# Mutations in an antibody Fv modelled against a Nocardia phosphopantetheine-binding protein

The target is a phosphopantetheine-binding protein from an unclassified Nocardia, or possibly one domain of it. The site combines its N-terminus, a central stretch of helix and loop, and its last helix and C-terminal tail.

Target sequence: MTATTTKVASYITSSFARDLVGTELPGDADLHAMGIVNSLGLVRLVSWVGQEFDIPVAELDFTPDQFHTVDRIVEFIRIHTDRRP

Starting Fv: VH: QVQLLQSGAELVRPGASVTLSCKASGYLFIAKYIHWVKQTPVRGLDWIGAFRLFRNKTASNQKVKGRAILTADKSSSTAYMELRSLTSEDSAVYYCTRMGRNPDDEVWGTGTTVTVSS VL: DVLMTQTPLSLPVSLGGQASISCRSSQSVVDDDGDTWLEWYLQKPGQSPKLLIYKASNRASGVPDRFSGSGSGTDFTLKISRVETEDLGVYYCFQGEHSPFTFGGGTKLEIK

Computed backbone of the complex, before any changes:
């Protein structure tokens, strides 16, 4: 479990599914299908990812599918972050 | 194709300043750091610093503190390094490079030779 | 600053022979996710540095399998089997975990 994966999963449970706090959220669990993240929640989630990981999300093309699972969000982060000097 | 095109050779006097340019293409310029690396025969490669336009993030080696000013221009996708108060020790080849988390994103400019001569 | 101590300074080898280059860092170069930010570069005469090995042991795209990186913690090795004339140049190790980023002093590979 990477630090990035832990941070993303913790934000999702604490912000969208408090009943799952302390429970391991599977990385492939479909957050949209489970009703954890709806369309308004997606906007908040994308904004949080941009702020937390220094990603210029307003300048990027992406689809909602890229945020449907923790694994996909972590991959989005990996692709769009840069090494920090 | 990601490319970094560096400005031409510079001959400058001690005590003067010089500004080196590094024009980037082929990627979202504001999202990635441009790094600057100095090379001399004696010391080999020395990291100088890096700048990223998104949120104006800068980092630099304390050994060049206050003398190397890193900037960039979004509209021209060009990174700049200004070196101030030049001495003969600043005579070197200077590279700009994009050092990404993904090795396929790593790109180096061809280098700019700076000669500091009285 | 993380000191990168690279040995030897000069390495003469026969064509087809084997070369081994050592790099030691003064502190760990492992990030929070467990990745080791140790890289190897080759600079051929008249060219810019080119990435050979990233994360200590992974070959960059287009790098032949006769190049291999190994090591962990603070002790790293680059090995080159079946050395060819195109391998001539200066090899640098590099750490990209701690600011300021730092290079080793370089190893000049020469054909004897």
């Amino acid at each position: 479990m990477t630090a990035t994966t832990t941070k993303v999963a913790s934000y999702i449970t604490s912000s969208f599914a408090r009943d799952l706090v302390g429970t391991e959220l599977p990385g492939d669990a479909d957050l949209h299908a489970m009703g954890i993240v709806n369309s308004l929640g997606l906007v908040r989630l994308v904004s949080w990812v941009g702020q937390e990981f220094d990603i210029p999300v307003a300048e990027l093309d992406f689809t909602p599918d890229q945020f449907h699972t923790v694994d996909r969000i972590v991959e989005f982060i990996r692709i769009h972050t840069d090494r920090r000097p | 194709q990601v490319q970094l095109l560096q400005s031409g050779a510079e001959l400058v006097r001690p005590g003067a300043s010089v500004t080196l340019s590094c024009k980037a293409s082929g990627y979202l310029f504001i999202a990635k750091y441009i790094h600057w690396v100095k090379q001399t025969p004696v010391r080999g490669l020395d990291w100088i610093g890096a700048f990223r336009l998104f949120r104006n993030k800068t980092a630099s080696n304390q050994k060049v503190k206050g003398r190397a000013i890193l900037t960039a221009d979004k509209s021209s996708s060009t990174a700049y390094m200004e070196l101030r108060s030049l001495t003969s020790e600043d005579s070197a080849v200077y590279y700009c490079t994009r050092m990404g988390r993904n090795p396929d994103d790593e790109v180096w400019g061809t280098g700019t030779t700076v000669t500091v001569s009285s | 600053d993380v000191l990168m101590t690279q040995t030897p300074l000069s390495l003469p080898v026969s064509l087809g022979g084997q070369a081994s280059i050592s790099c030691r860092s003064s502190q760990s170069v492992v990030d929070d996710d467990g990745d080791t930010w140790l890289e190897w570069y080759l600079q051929k005469p008249g060219q810019s540095p080119k990435l050979l090995i990233y994360k200590a042991s992974n070959r960059a795209s287009g790098v032949p399998d006769r190049f291999s990186g190994s090591g962990s913690g603070t002790d790293f090795t680059l090995k080159i089997s079946r050395v060819e004339t195109e391998d001539l140049g200066v090899y640098y190790c590099f750490q990209g975990e701690h600011s300021p980023f730092t290079f080793g002093g370089g190893t000049k590979l020469e054909i004897k």

Numbering runs sequentially along each chain rather than following an antibody scheme. All structures, and all judgements of whether a mutation strengthens, weakens or preserves binding, are computed rather than measured. Each design is made from, and compared with, the best one so far, called the parent.

Design 1. Heavy-chain Phe54 to Tyr is paired with light-chain Phe101 to Trp. Phe54, in CDR-H2, rests on target Asp54, Ile55 and Pro56, and Phe101, in CDR-L3, on target Arg83 and Pro85. After these mutations, the Fv is predicted to bind about as before, and the parent stays. Both new rings keep the same partners, suggesting that these positions tolerate a larger aromatic.

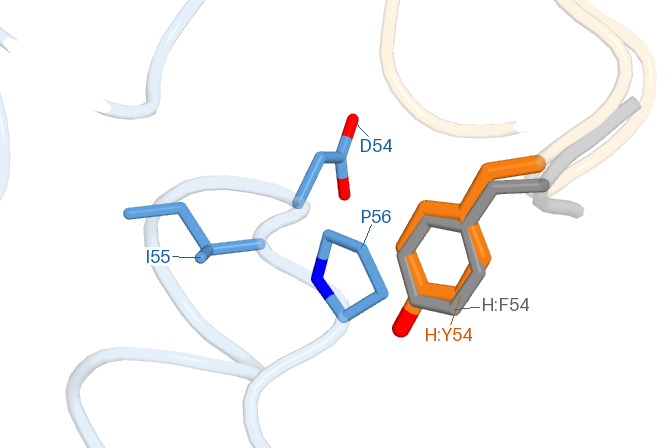
Heavy-chain Phe54 to Tyr beside target Asp54, Ile55 and Pro56, with the old side chain gray, the new one orange and target residues blue. Dashes in these pictures mark polar contacts in a single prediction; the text counts only contacts that most of the models share.

Design 2. Heavy-chain Glu106 to Phe accompanies light-chain Trp37 to Leu. Glu106, in CDR-H3, has no stable target contact, while Trp37, in CDR-L1, lies against target Arg83. Predicted binding is better than the parent's, and both mutations are carried forward. Phe106 now packs against Arg83, which Leu37 only grazes, and light-chain Asp33 gains hydrogen bonds to target Thr4. The arginine may be better served by a ring from the heavy chain, although neither mutation is tested alone.

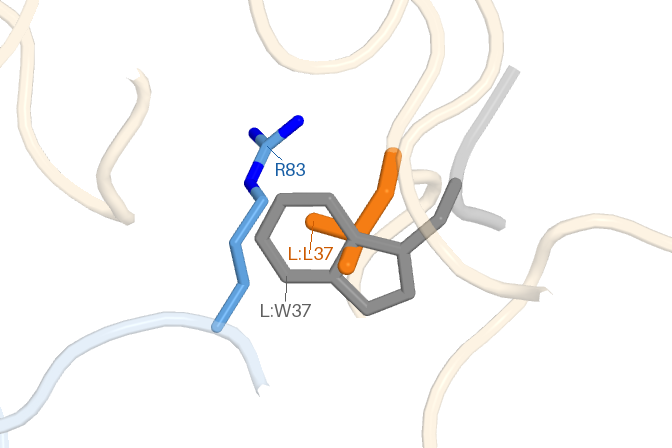
Light-chain Trp37 to Leu beside target Arg83.

Design 3. Heavy-chain Phe54 to Glu replaces the ring on target Asp54 through Pro56. Light-chain Asp33 to Glu lengthens a CDR-L1 residue that touches target Thr2, hydrogen-bonds to Ala3 and Thr4, and forms a salt bridge with Arg78. Modelled binding trails the parent's by a wide margin. Glu33 keeps the bridge and bonds to Thr2 and Thr4, but Glu54 only brushes Pro56. Losing the ring and placing an acid near target Asp54 is a plausible cause, though Glu33 may contribute.

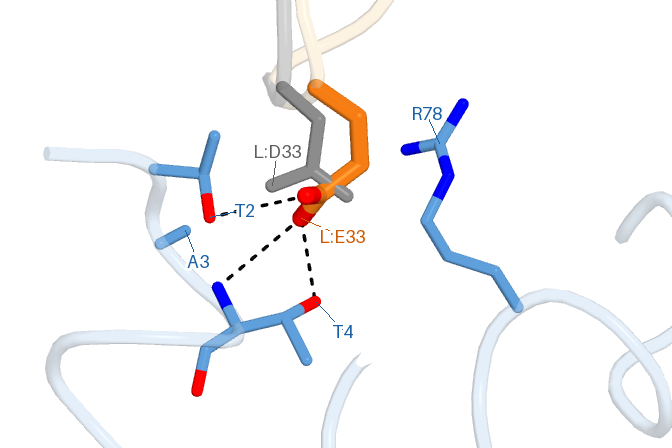
Light-chain Asp33 to Glu with target Thr2, Ala3, Thr4 and Arg78.

Design 4. Heavy-chain Arg55 to Asn alters a CDR-H2 residue that hydrogen-bonds to target Gln51 and pairs with target Asp54. Light-chain Asp33 to His alters the partner of the target's N-terminus and Arg78. The computed outcome is a large loss of binding. Asn55 hydrogen-bonds to Asp54 but leaves Gln51, while His33 bonds to Thr4 and Arg78. Both positions give up salt bridges, and either could account for the drop.

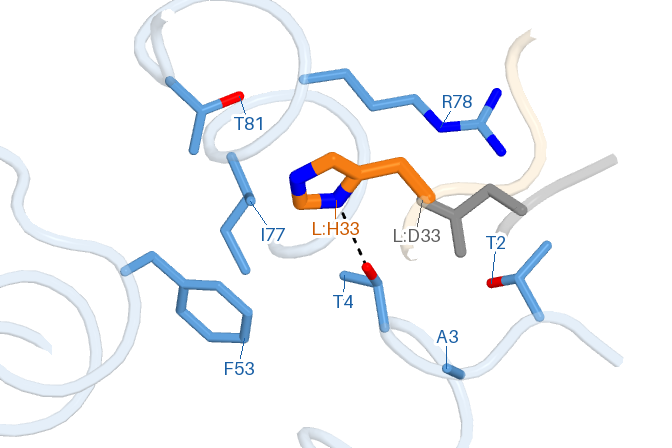
Light-chain Asp33 to His among target residues including Thr2, Ala3, Thr4 and Arg78.

Design 5. The heavy-chain mutations are Ala31 to Tyr in CDR-H1 and Arg52 to Asn in CDR-H2. Ala31 touches target Pro56, and Arg52 forms a salt bridge with target Asp54. This Fv is expected to engage the target less tightly than the parent does. Tyr31 adds contact with target Glu59, but Asn52 leaves Asp54 and only skims target Asp82. The lost charge pair may outweigh the added packing.

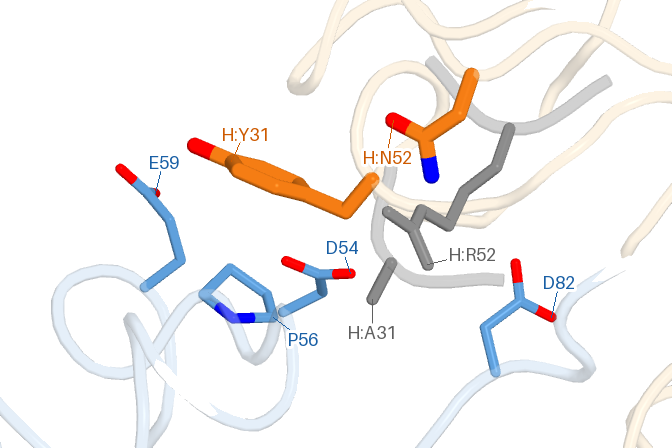
Heavy-chain Ala31 to Tyr and Arg52 to Asn with target Asp54, Pro56, Glu59 and Asp82.

Design 6. Heavy-chain Gly100 to Val changes a CDR-H3 residue whose backbone hydrogen-bonds to target Arg83. After this single mutation, the Fv is predicted to bind more loosely. The bond disappears, and valine makes only marginal contact with target Asp82 and Arg83. Glycine probably permits a backbone shape or close approach that a side chain hinders.

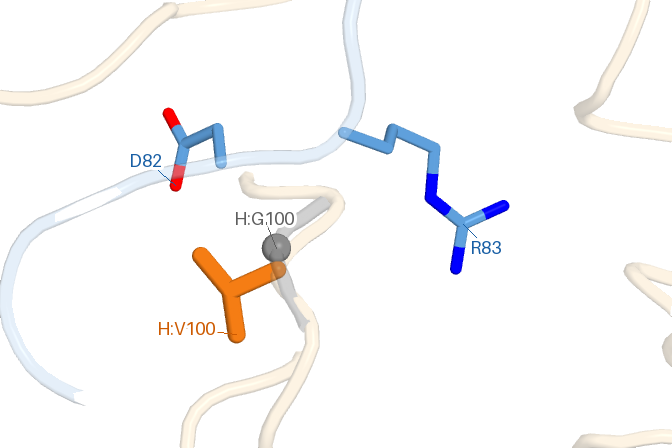
Heavy-chain Gly100 to Val beside target Asp82 and Arg83.

Design 7. Heavy-chain Phe106 to Met replaces a ring against target Arg83, and light-chain Asp32 to Ser a CDR-L1 residue that scarcely reaches target Ala3. Computed binding is on par with that of the parent, which is retained. Met106 makes little contact with Arg83, and light-chain Asp33 loses its bonds to target Thr4. New contacts, including a salt bridge between heavy-chain Arg98 and target Asp82, may compensate.

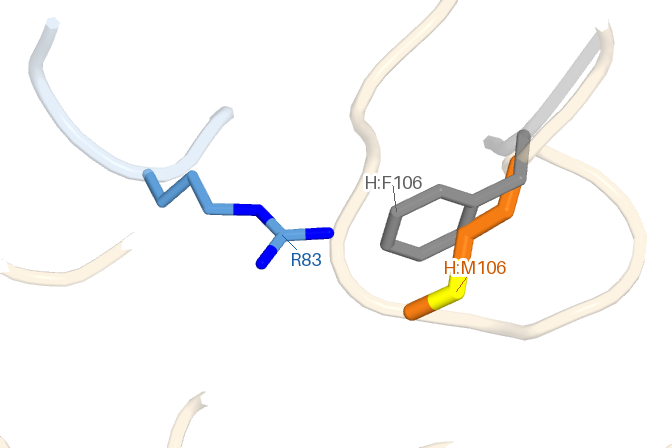
Heavy-chain Phe106 to Met beside target Arg83.

Design 8. Heavy-chain His35 to Tyr is combined with light-chain Gly96 to Asp. His35, in CDR-H1, lies against target Pro85, and Gly96, in CDR-L3, grazes target Arg83. Predicted binding falls behind the parent's. Tyr35 trades Pro85 for a hydrogen bond to the Arg83 backbone, and Asp96 forms a salt bridge with that arginine. These polar contacts may not repay the lost packing or the cost of burying polar groups.

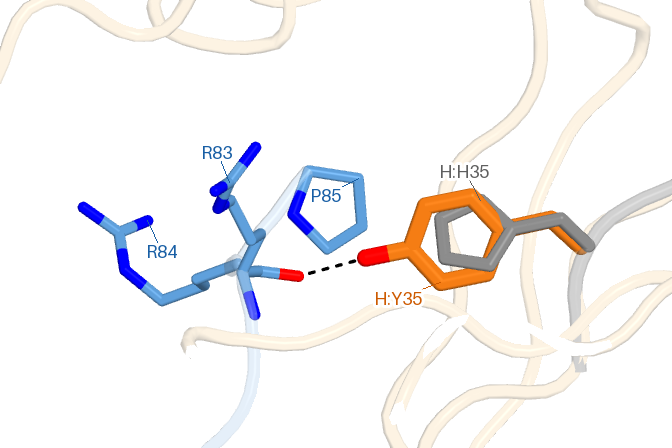
Heavy-chain His35 to Tyr with target Arg83, Arg84 and Pro85.

Design 9. Heavy-chain Met99 to Phe and Arg101 to Asn both fall in CDR-H3. Met99 lightly touches target Asp82 and Arg83, while Arg101 sits near the similarly charged target Arg78. The modelled outcome is an improvement, and this design becomes the parent. Phe99 remains a marginal contact, whereas Asn101 hydrogen-bonds to the backbone and side chain of target Thr81. Exchanging repulsion for hydrogen bonds is a likely explanation, but the two mutations are not separated.

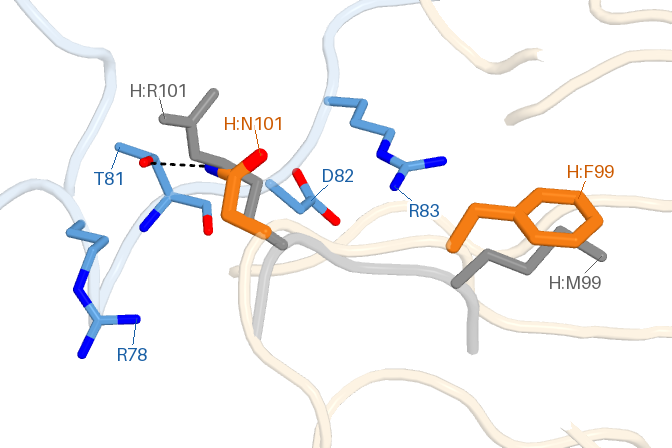
Heavy-chain Arg101 to Asn and Met99 to Phe with target Arg78, Thr81, Asp82 and Arg83.

Design 10. Heavy-chain Ile30 to Val shortens a CDR-H1 residue resting on target Pro56 and Glu59. Heavy-chain Asn102 to Tyr replaces a CDR-H3 residue hydrogen-bonded to target Arg78. The Fv is predicted to engage the target about as tightly as the parent, and neither mutation is kept. Val30 loses most of its packing, while Tyr102 lies against target Arg78 and Ile79 and bonds to Glu75. Gains and losses may cancel.

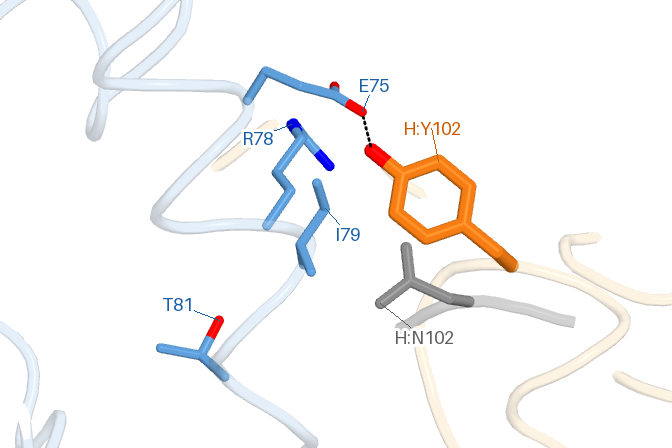
Heavy-chain Asn102 to Tyr with target Glu75, Arg78, Ile79 and Thr81.

Design 11. Heavy-chain Ala59 to Trp enlarges a CDR-H2 contact with target Pro85, and light-chain Asp32 to Met alters a faint contact with target Ala3. After these mutations, the Fv is expected to bind more loosely. Trp59 meets Pro85 and Met32 meets Ala3, but heavy-chain His35 and Ala50 lose the proline. The bulky indole may displace it from its pocket.

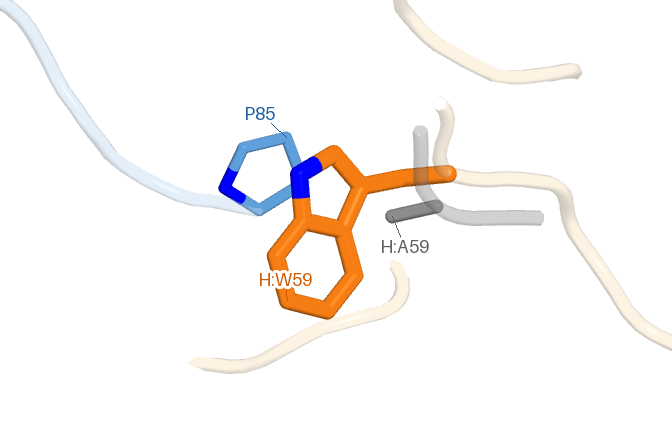
Heavy-chain Ala59 to Trp beside target Pro85.

Design 12. Heavy-chain Phe99 to Val removes a ring that only skims target Asp82 and Arg83. Predicted binding is level with the parent's, so Phe99 stays. Valine packs against Arg83, suggesting that a smaller hydrophobic residue suffices and that the gain in design 9 does not depend on the ring.

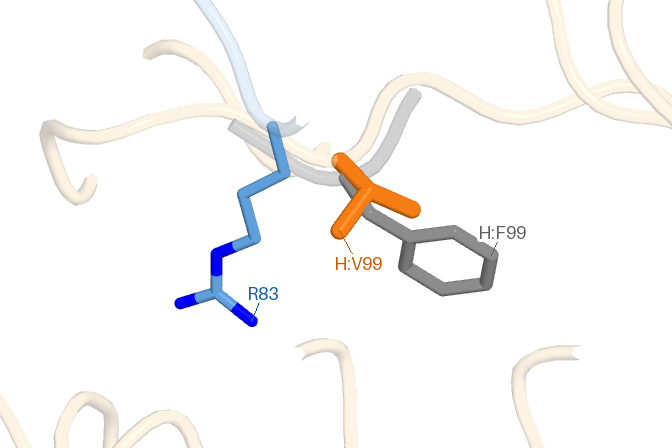
Heavy-chain Phe99 to Val beside target Arg83.

Design 13. Heavy-chain Phe54 to Gly deletes the side chain covering target Asp54, Ile55 and Pro56. Computed binding trails far behind the parent's. Glycine makes no lasting contact, and a new salt bridge from heavy-chain Lys57 to target Asp54 does not make up the difference. Together with the tyrosine and glutamate variants, this points to a need for aromatic packing here.

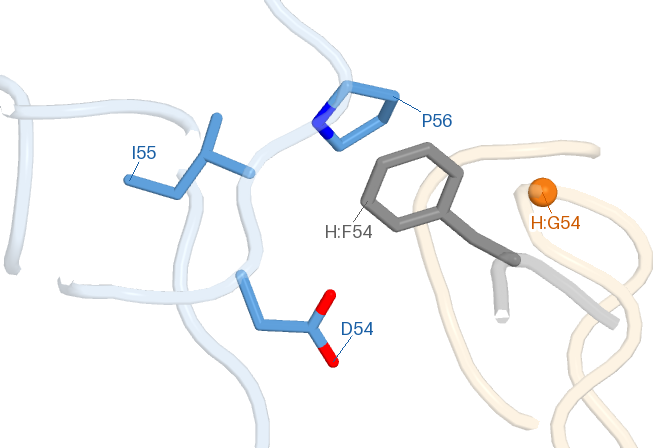
Heavy-chain Phe54 to Gly with target Asp54, Ile55 and Pro56.

Design 14. Light-chain Asp33 to Leu is paired with light-chain Phe101 to Trp. Asp33 touches target Thr2 and hydrogen-bonds to Ala3 and Thr4, while Phe101 contacts target Arg83 and Pro85. The predicted outcome is a large loss. Trp101 keeps its partners, and Leu33 rests on target Thr4 and Arg78 without hydrogen bonds. Because Trp101 is tolerated in design 1, the loss of polar bonding at position 33 is the likelier cause.

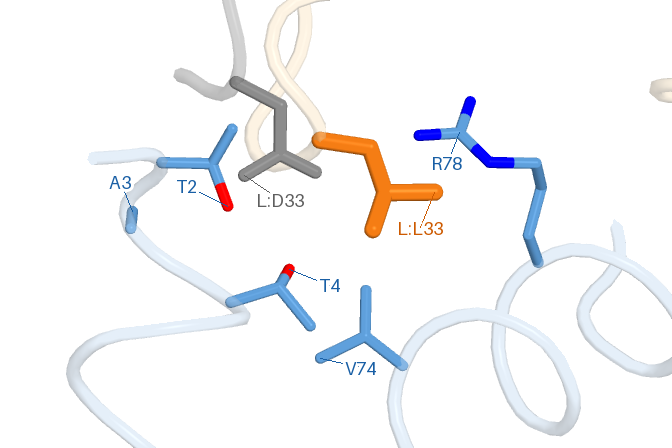
Light-chain Asp33 to Leu with target Thr2, Ala3, Thr4, Val74 and Arg78.

Design 15. Heavy-chain Gly100 to Ser joins light-chain Gly96 to Val. The first glycine bonds to target Arg83 through its backbone, and the second just reaches it. In the model, this Fv engages the target less tightly than the parent does. Val96 packs against Arg83, but Ser100 loses the backbone bond, and light-chain Asp33 no longer bonds to target Thr4. As in designs 6 and 8, side chains at these positions may disturb the fit around the arginine.

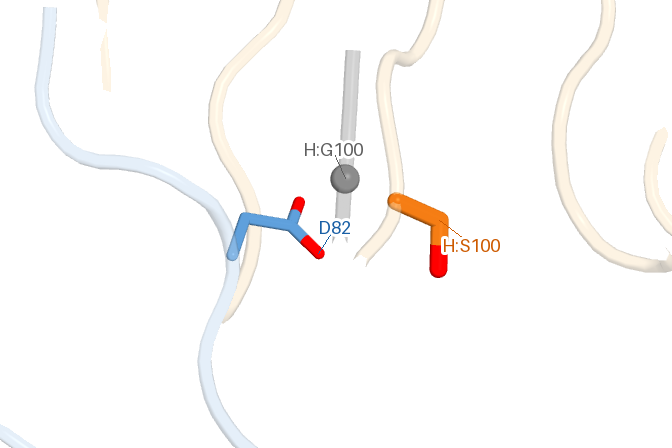
Heavy-chain Gly100 to Ser beside target Asp82.

Design 16. Heavy-chain Lys32 to Phe changes a CDR-H1 residue that hydrogen-bonds to the backbone of target Ile79 and Thr81 and touches Asp82. After this mutation, the Fv is predicted to bind more tightly, and Phe32 is kept. The ring lies across target His80, Thr81 and Asp82. Broader packing at the helix end probably outweighs the bonds of a flexible lysine that is costly to desolvate.

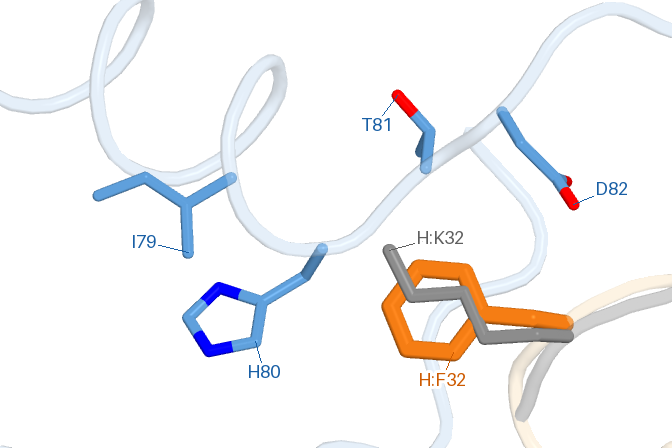
Heavy-chain Lys32 to Phe with target Ile79, His80, Thr81 and Asp82.

Design 16 is the best overall, with a confidently modelled interface and predicted binding far better than that of the starting Fv. It carries heavy-chain Lys32 to Phe, Met99 to Phe, Arg101 to Asn and Glu106 to Phe, plus light-chain Trp37 to Leu.

Final Fv: VH: QVQLLQSGAELVRPGASVTLSCKASGYLFIAFYIHWVKQTPVRGLDWIGAFRLFRNKTASNQKVKGRAILTADKSSSTAYMELRSLTSEDSAVYYCTRFGNNPDDFVWGTGTTVTVSS VL: DVLMTQTPLSLPVSLGGQASISCRSSQSVVDDDGDTLLEWYLQKPGQSPKLLIYKASNRASGVPDRFSGSGSGTDFTLKISRVETEDLGVYYCFQGEHSPFTFGGGTKLEIK

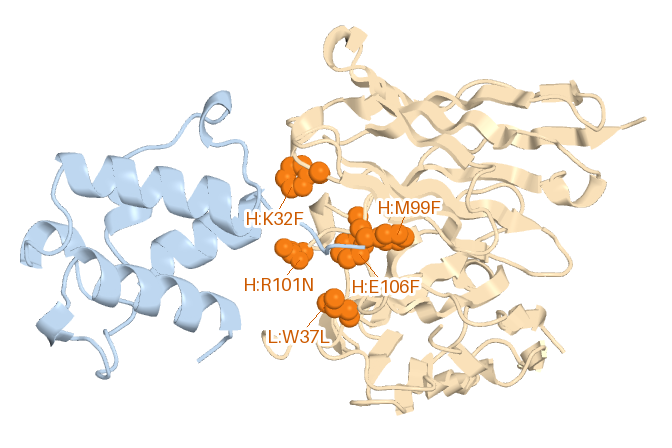
The final complex, with the target pale blue, the Fv pale orange and side chains that differ from the start as orange spheres.

On the target's central stretch, the predictions favor an aromatic at heavy-chain 54, with heavy-chain Arg52 and Arg55 pairing with target Asp54. At the last helix, they favor phenylalanine at heavy-chain 32 and, less certainly, a neutral hydrogen-bonding residue at heavy-chain 101. Target Arg83 appears suited by hydrophobic residues at heavy-chain 99 and 106, alongside its salt bridge to the unvaried light-chain Glu39. Target Pro85 sits among heavy-chain Tyr33, His35, Trp47, Ala50 and Ala59 and an aromatic at light-chain 101. The target's N-terminus is best matched by light-chain Asp33, although every replacement there comes with a second mutation.

The predictions argue against removing the ring at heavy-chain 54 or adding a side chain to heavy-chain Gly100. On the weaker evidence of paired mutations, they also disfavor neutralizing the CDR-H2 arginines, replacing light-chain Gly96 and crowding the pocket for target Pro85.